The target was a YCII-related domain-containing protein from Devosiaceae, possibly a single domain of it. The modelled site combined helical residues, including Gln20 to Met31 and His94, with neighbouring strands and loops.

Target sequence: MKFLTMVKTLNPEVARQPPQALMQAIVQLGMEAGARMTETGGMSLAGTVSTRQGQLLTDGPFAEAKEMVGGYAIYELDSDAEIVRWTERFVELHRKHWPEWDGEVTILHLQQFNMAG

Starting nanobody (VHH) sequence: EVQVVESGGGLVQPGGSLRLSCAASGFTRYFVLFRVGWYRQAPGNQHERVAIITSPGSTDYPDSVKGRFTISRDNAKNTGYLQMNSLKSEDTAVYYCATTFRGYYGSEVEYWGQGTQVTVSS

Folding the sequences together gives this model.
């Protein structure tokens, strides 16, 4: 089963710079996950393209999208319980090293389609 | 435990060569995600970047070492290298290896070695 996790900060005016200890702990957690975590990196909102009342709207790149600056990981795991456990461990590192941080991790299933030609 | 350790420093005559190694341990298969950089600091100076190599293999050098220094990496061995040729007295410094990854929240995760002394003297 393939999962995407995305983390965002809910209080960017307060939690502005993550401690190096947290950043190193996140790397260490990823190394522990090993082959189960196939991709990871930083994430920020680059912009939006939308339609409203029949008008095409392009917005960005955003400097003001502070609550969207975070990170992502792609996991290949056997169950929902596993991704919840990995994600709880990730959030716990924030509680330990960055206690002023308010944030959330969104967990998404990634369903792969068979793309026959 | 994640560690970065330099080796290969020493005393060399002007015009000589040295090869520095940057051994990364505890990175497992994730070493490939990190940019490898070499930096140097002479007494009384701020540190200077002397080479970087990105994960895809792109390199960059300041004019002071371009054509004389070559950075490389062996991802299977979790090791970076700096080949230093045509050494000059002004290359005398402590050389540091750093591995960096632009991680979560737009912040760089960095691991630095303790440095290796390079002395170029007659």
């Amino acid at each position: 089963m393939k999962f995407l996790t995305m983390v965002k900060t809910l209080n960017p005016e307060v939690a502005r710079q993550p401690p190096q200890a947290l950043m190193q702990a996140i790397v260490q957690l990823g190394m522990e996950a090993g082959a189960r975590m196939t991709e990871t990196g930083g994430m920020s909102l680059a912009g939006t393209v939308s339609t409203r009342q029949g008008q095409l709207l392009t917005d960005g790149p955003f400097a003001e999208a502070k609550e969207m600056v975070g990170g992502y990981a792609i996991y290949e795991l056997d169950s929902d319980a596993e991704i919840v456990r990995w994600t709880e461990r990730f959030v716990e590192l924030h509680r330990k090293h960055w206690p002023e941080w308010d944030g959330e991790v969104t967990i998404l299933h990634l369903q792969q389609f068979n793309m026959a030609g | 435990e994640v560690q970065v350790v330099e080796s290969g420093g020493g005393l060399v005559q002007p015009g000589g060569s040295l090869r520095l190694s940057c051994a990364a341990s505890g990175f497992t298969r994730y070493f490939v995600l990190f940019r490898v950089g070499w930096y140097r600091q002479a007494p009384g100076n701020q540190h200077e970047r002397v080479a970087i190599i990105t994960s895809p293999g792109s390199t960059d050098y300041p004019d002071s070492v371009k054509g004389r220094f070559t950075i490389s990496r062996d991802n299977a061995k979790n090791t970076g290298y700096l080949q230093m040729n045509s050494l000059k007295s002004e290359d005398t410094a402590v050389y540091y290896c750093a591995t960096t990854f632009r991680g979560y929240y737009g912040s760089e995760v960095e691991y630095w070695g303790q440095g290796t002394q390079v002395t170029v003297s007659s």

Numbering is sequential along each chain and follows no antibody scheme. All structures and effects on binding were computational predictions, and none was measured.

## Round 1: Y30H

Y30H altered CDR1 of the starting design, whose placement on the target was too uncertain to assign contacts. The variant was expected to bind more weakly than the running best. It also lacked a reliable pose, leaving the cause unknown.

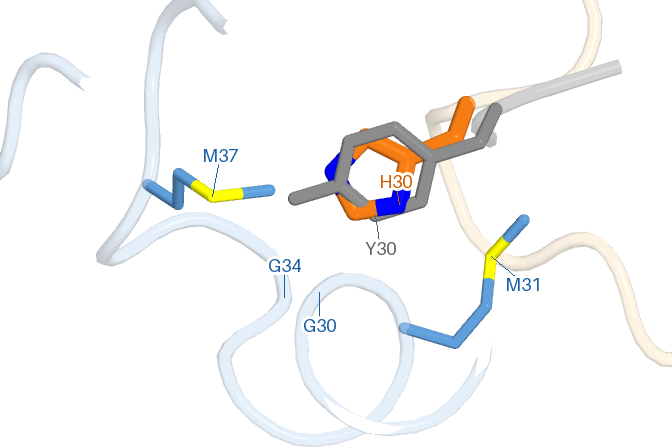
Y30H near target Gly30, Met31, Gly34 and Met37, with the old side chain gray, the new one orange and target residues blue. Here and below, any dashes link polar atoms that lie close in one sampled model; the text goes by what most predictions agree on, which may be fewer bonds.

## Round 2: G103N

G103N added an amide side chain at a CDR3 glycine with unknown partners. The predicted interaction was weaker than that of the running best. Contacts remained unresolved, although the loop may need glycine's small size or flexibility.

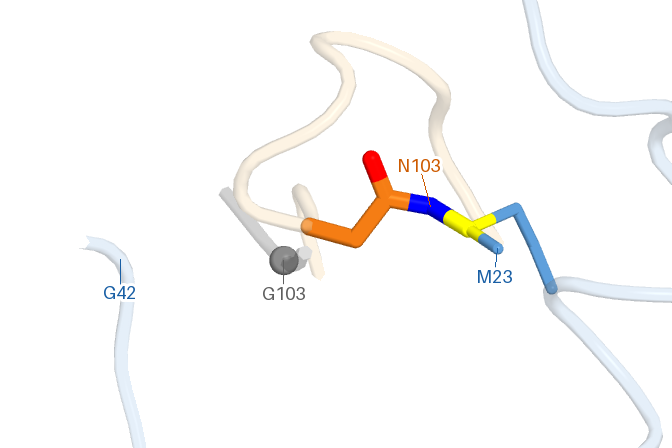
G103N with target Met23 and Gly42.

## Round 3: Y111N

Y111N replaced a CDR3 aromatic ring, also without assigned contacts, with a small polar group. In the calculations, it appeared to compromise binding. No dependable pose emerged, so lost packing surface was only a possible reason.

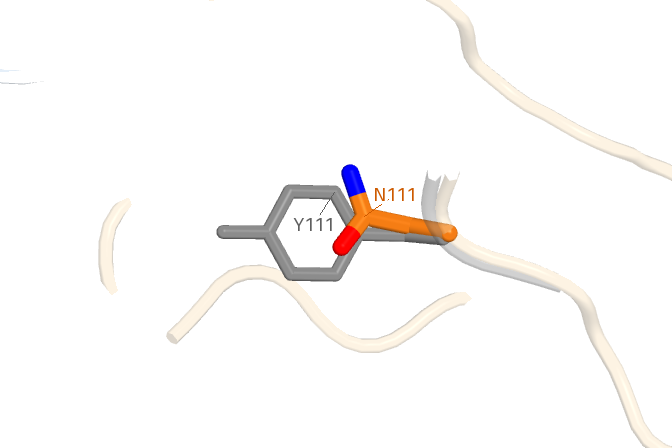
Y111N, with the old binder laid onto the new pose and no target residue close enough to draw.

## Round 4: Y104F

Y104F removed the hydroxyl from CDR3 Tyr104, whose surroundings were undefined. Predicted affinity was reduced. The variant could not be placed reliably, but because the ring was retained, the result suggested a role for the hydroxyl.

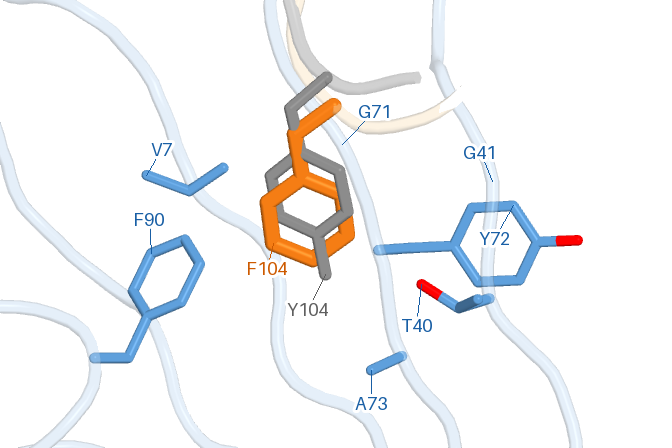
Y104F among target residues including Val7, Thr40, Tyr72 and Phe90.

## Round 5: Y105L

Y105L exchanged the next CDR3 tyrosine, likewise unplaced, for an aliphatic residue. The binder's hold was predicted to stay about the same, and the mutation was not kept. The pose remained uncertain, but leucine may have supplied comparable hydrophobic bulk.

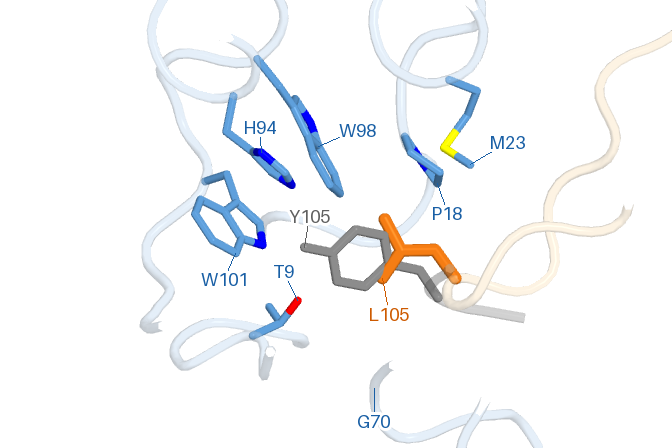
Y105L with target residues including Pro18, Gly70, His94 and Trp98.

## Round 6: Y105I

Y105I put leucine's isomer in place of the same tyrosine. This variant was expected to bind less tightly than the running best. No contacts could be assigned, although the contrast with leucine suggested that branching next to the backbone fitted poorly.

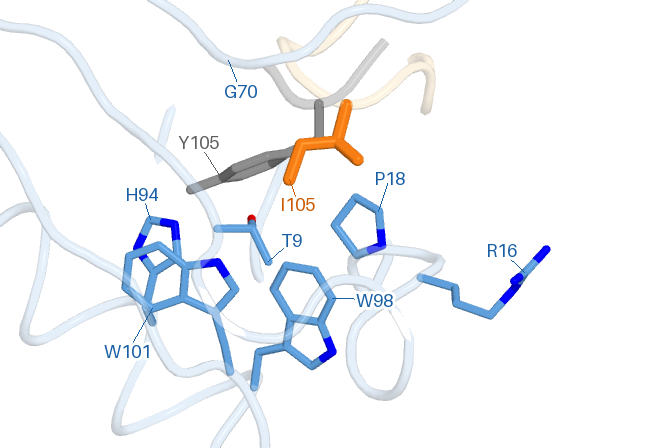
Y105I with target residues including Arg16, Pro18, His94 and Trp98.

## Round 7: Y104E

Y104E substituted an acid for binder Tyr104, still without defined partners. The modelled interaction was weaker than that of the running best. The pose stayed unresolved, but together with Y104F, this hinted that neither polarity nor a ring alone sufficed.

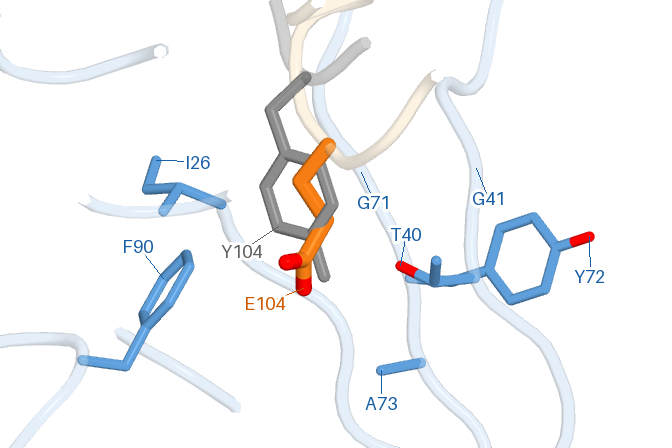
Y104E among target residues including Ile26, Thr40, Tyr72 and Phe90.

## Round 8: V109T

V109T swapped a methyl for a hydroxyl at a CDR3 valine with undetermined contacts. Computationally, it appeared neutral, and the starting design remained the running best. Placement was again uncertain, and threonine's similar size may explain the tolerance.

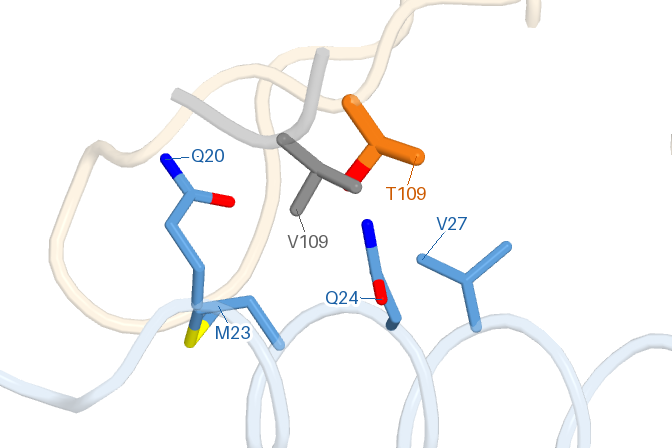
V109T beside target Gln20, Met23, Gln24 and Val27.

## Round 9: Y111W

Y111W enlarged the aromatic side chain of CDR3 Tyr111, which had no established contacts. Predicted affinity was greatly improved, and the variant became the running best. The binder now had a defined pose, with Trp111 against target Gln24, Val27 and Gln28. The broad indole probably covered this helix face better than tyrosine or asparagine could.

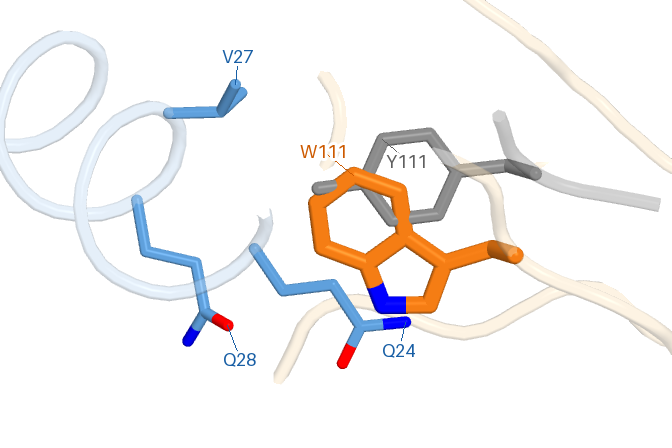
Y111W beside target Gln24, Val27 and Gln28.

## Round 10: P56D

P56D replaced a CDR2 proline that made no persistent contact with the target. The binder's hold was predicted to tighten, and the mutation was carried forward with Y111W. Asp56 made no lasting contact either, although binder Tyr104 gained packing against target Gly70. The effect may have been indirect, since local contacts did not explain it.

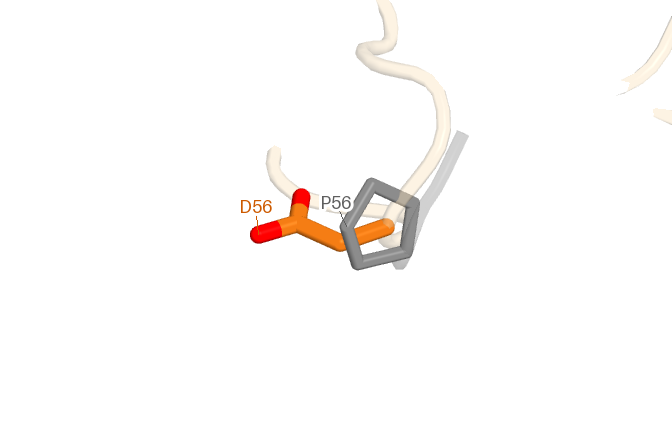
P56D, with no target residue near enough to draw.

## Round 11: G106E

G106E introduced an acid at a CDR3 glycine that only grazed target Met68. The variant was expected to bind more weakly than the running best. Glu106 lay against target Pro12 and Arg16, close to the like charge of Glu67, and the pose shifted.

Binder Val2 moved from target Gln28 to Gln24. Binder Tyr30 lost its packing on target Met31 and its hydrogen bond to the target Gly30 backbone, roles taken up by binder Thr28 and Arg29, respectively. Charge repulsion or added bulk may have displaced the loop.

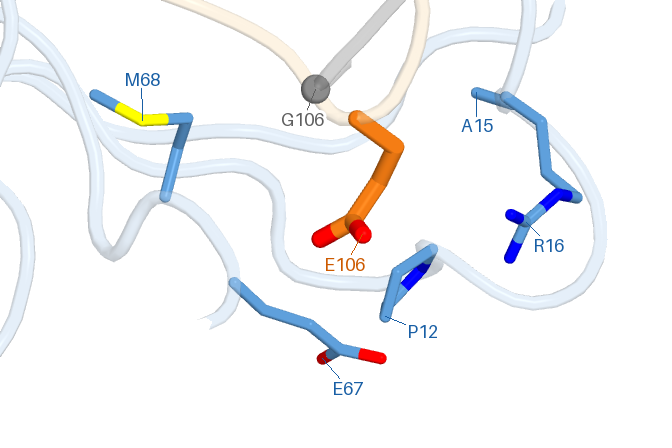
G106E near target Pro12, Arg16, Glu67 and Met68, with the old binder laid onto the new pose.

## Round 12: V109Q

V109Q placed a longer, polar side chain where binder Val109 rested on target Met23, Gln24 and Val27. The predicted interaction was far weaker than that of the running best. The binder could no longer be placed reliably, perhaps because glutamine was too long to fit against the helix.

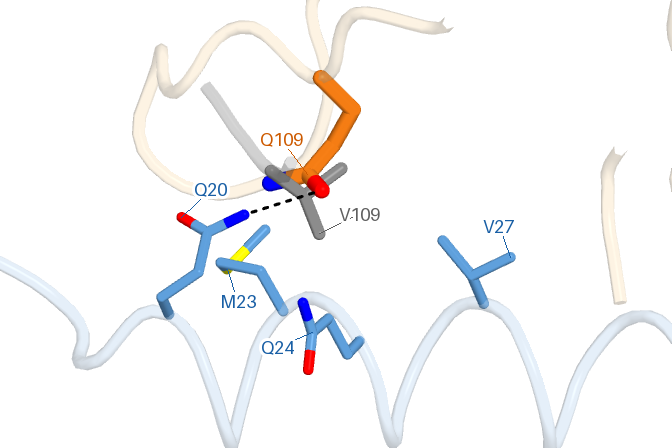
V109Q beside target Gln20, Met23, Gln24 and Val27.

## Round 13: V109D

V109D put a negative charge at the same valine, next to target Met23, Gln24 and Val27. In the calculations, it appeared to compromise binding severely. The defined pose was again lost, plausibly because burying a carboxylate against methionine and valine is costly.

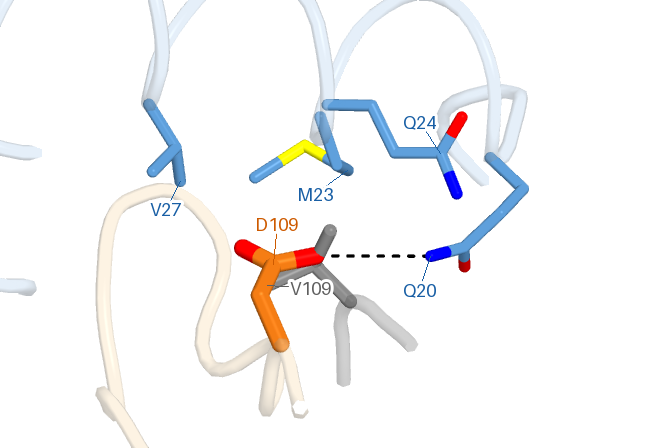
V109D beside target Gln20, Met23, Gln24 and Val27.

## Round 14: Y104S

Y104S shortened binder Tyr104, which in the running best nestled among target Val7, Ile26, Gly41, Gly70, Gly71, Tyr72 and Phe90 and hydrogen-bonded to Thr40 and the Tyr72 backbone. Predicted affinity was reduced.

Ser104 merely brushed target Met23 and Ile26. Binder Tyr105 lost its packing and backbone hydrogen bond with target Gly70, and binder Tyr30 lost its bond to target Gly30. Tyrosine probably both filled this pocket and reached its polar groups, a combination that serine, phenylalanine and glutamate did not offer.

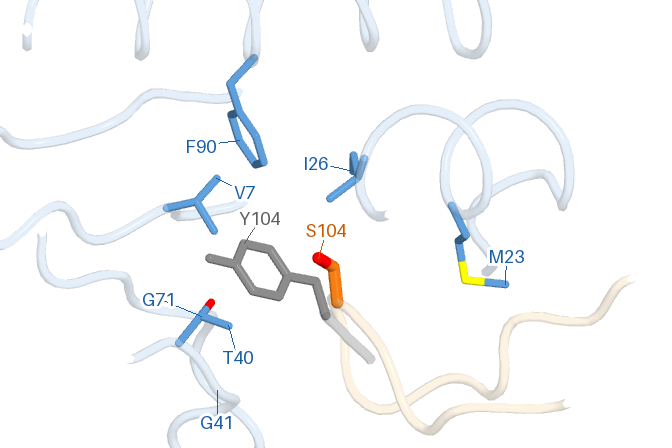
Y104S among target residues including Val7, Met23, Ile26, Thr40 and Phe90.

## Round 15: V109A

V109A trimmed the CDR3 valine that contacted target Met23, Gln24 and Val27. The binder's hold was predicted to tighten, and this variant became the running best.

Ala109 touched only target Met23, while binder Phe34 and Phe101 gained packing on target Val27, and binder Glu110 on target Gln20. Binder Tyr30 lost its hydrogen bond to target Gly30, and Trp111 its contact with target Gln28. A smaller residue may have let its neighbours settle against the helix, consistent with the earlier tolerance of threonine and the penalties for longer or charged residues.

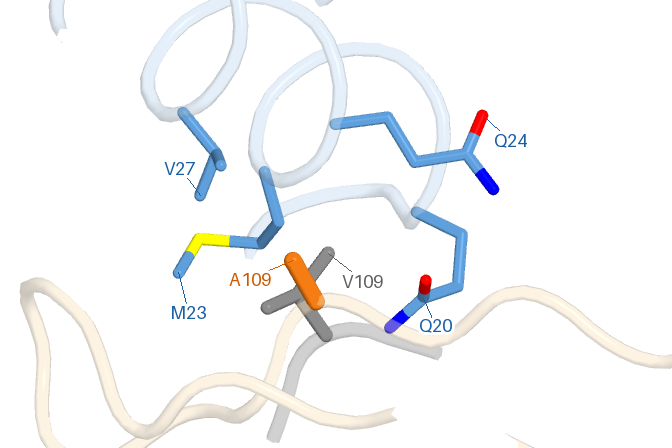
V109A beside target Gln20, Met23, Gln24 and Val27.

## Round 16: S107A

S107A removed the hydroxyl from a CDR3 serine lying against target Met23. The variant was expected to bind far more weakly than the running best. Ala107 touched target Met23 and Ile26, but the pose shifted. Binder Phe34 left target Val27, and binder Tyr104 lost its hydrogen bond to target Thr40 and its packing on Gly41. The hydroxyl may have supported the loop's shape, although serine's own target contacts did not explain so large an effect.

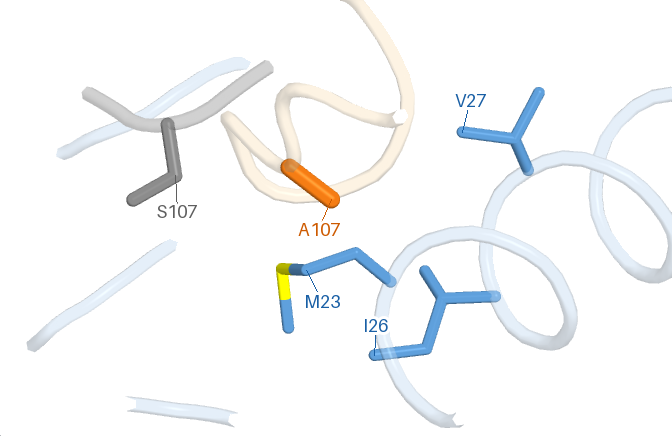
S107A near target Met23, Ile26 and Val27, with the old binder laid onto the new pose.

## The final design and its interface

The best design overall carried P56D, V109A and Y111W. Its predicted binding was far better than that of the start, and its interface was modelled with moderate confidence.

Final sequence: EVQVVESGGGLVQPGGSLRLSCAASGFTRYFVLFRVGWYRQAPGNQHERVAIITSDGSTDYPDSVKGRFTISRDNAKNTGYLQMNSLKSEDTAVYYCATTFRGYYGSEAEWWGQGTQVTVSS

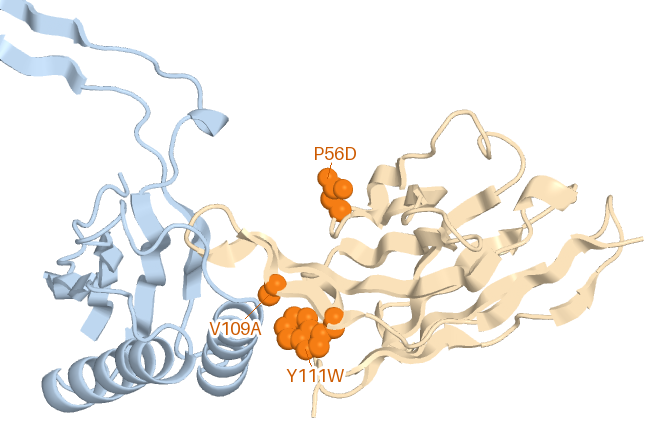
The final complex, with the target pale blue, the binder pale orange and side chains that differ from the start as orange spheres.

The predictions favored an interface carried mainly by CDR3. Against the target's strands, they preferred tyrosine at binder position 104, which packed in the pocket and hydrogen-bonded to Thr40 and the Tyr72 backbone. Binder Tyr105 contacted target Val7, Pro18, Gly70 and Trp98 and hydrogen-bonded to His94, although leucine was tolerated in the starting design.

Along the target helix from Gln20 to Met31, the predictions favored a large aromatic at binder position 111, a small uncharged residue at 109 and serine at 107. Binder Val2, Tyr30, Phe34 and Phe101 added packing, and the backbones of Glu108 and Glu110 supplied hydrogen bonds. Aspartate was preferred to proline at 56 despite lacking steady contact.

The changes predicted to be worth avoiding were long or charged side chains at 109, replacement of Tyr104, loss of the Ser107 hydroxyl, larger polar residues at Gly103 or Gly106, histidine at 30, isoleucine at 105 and asparagine at 111.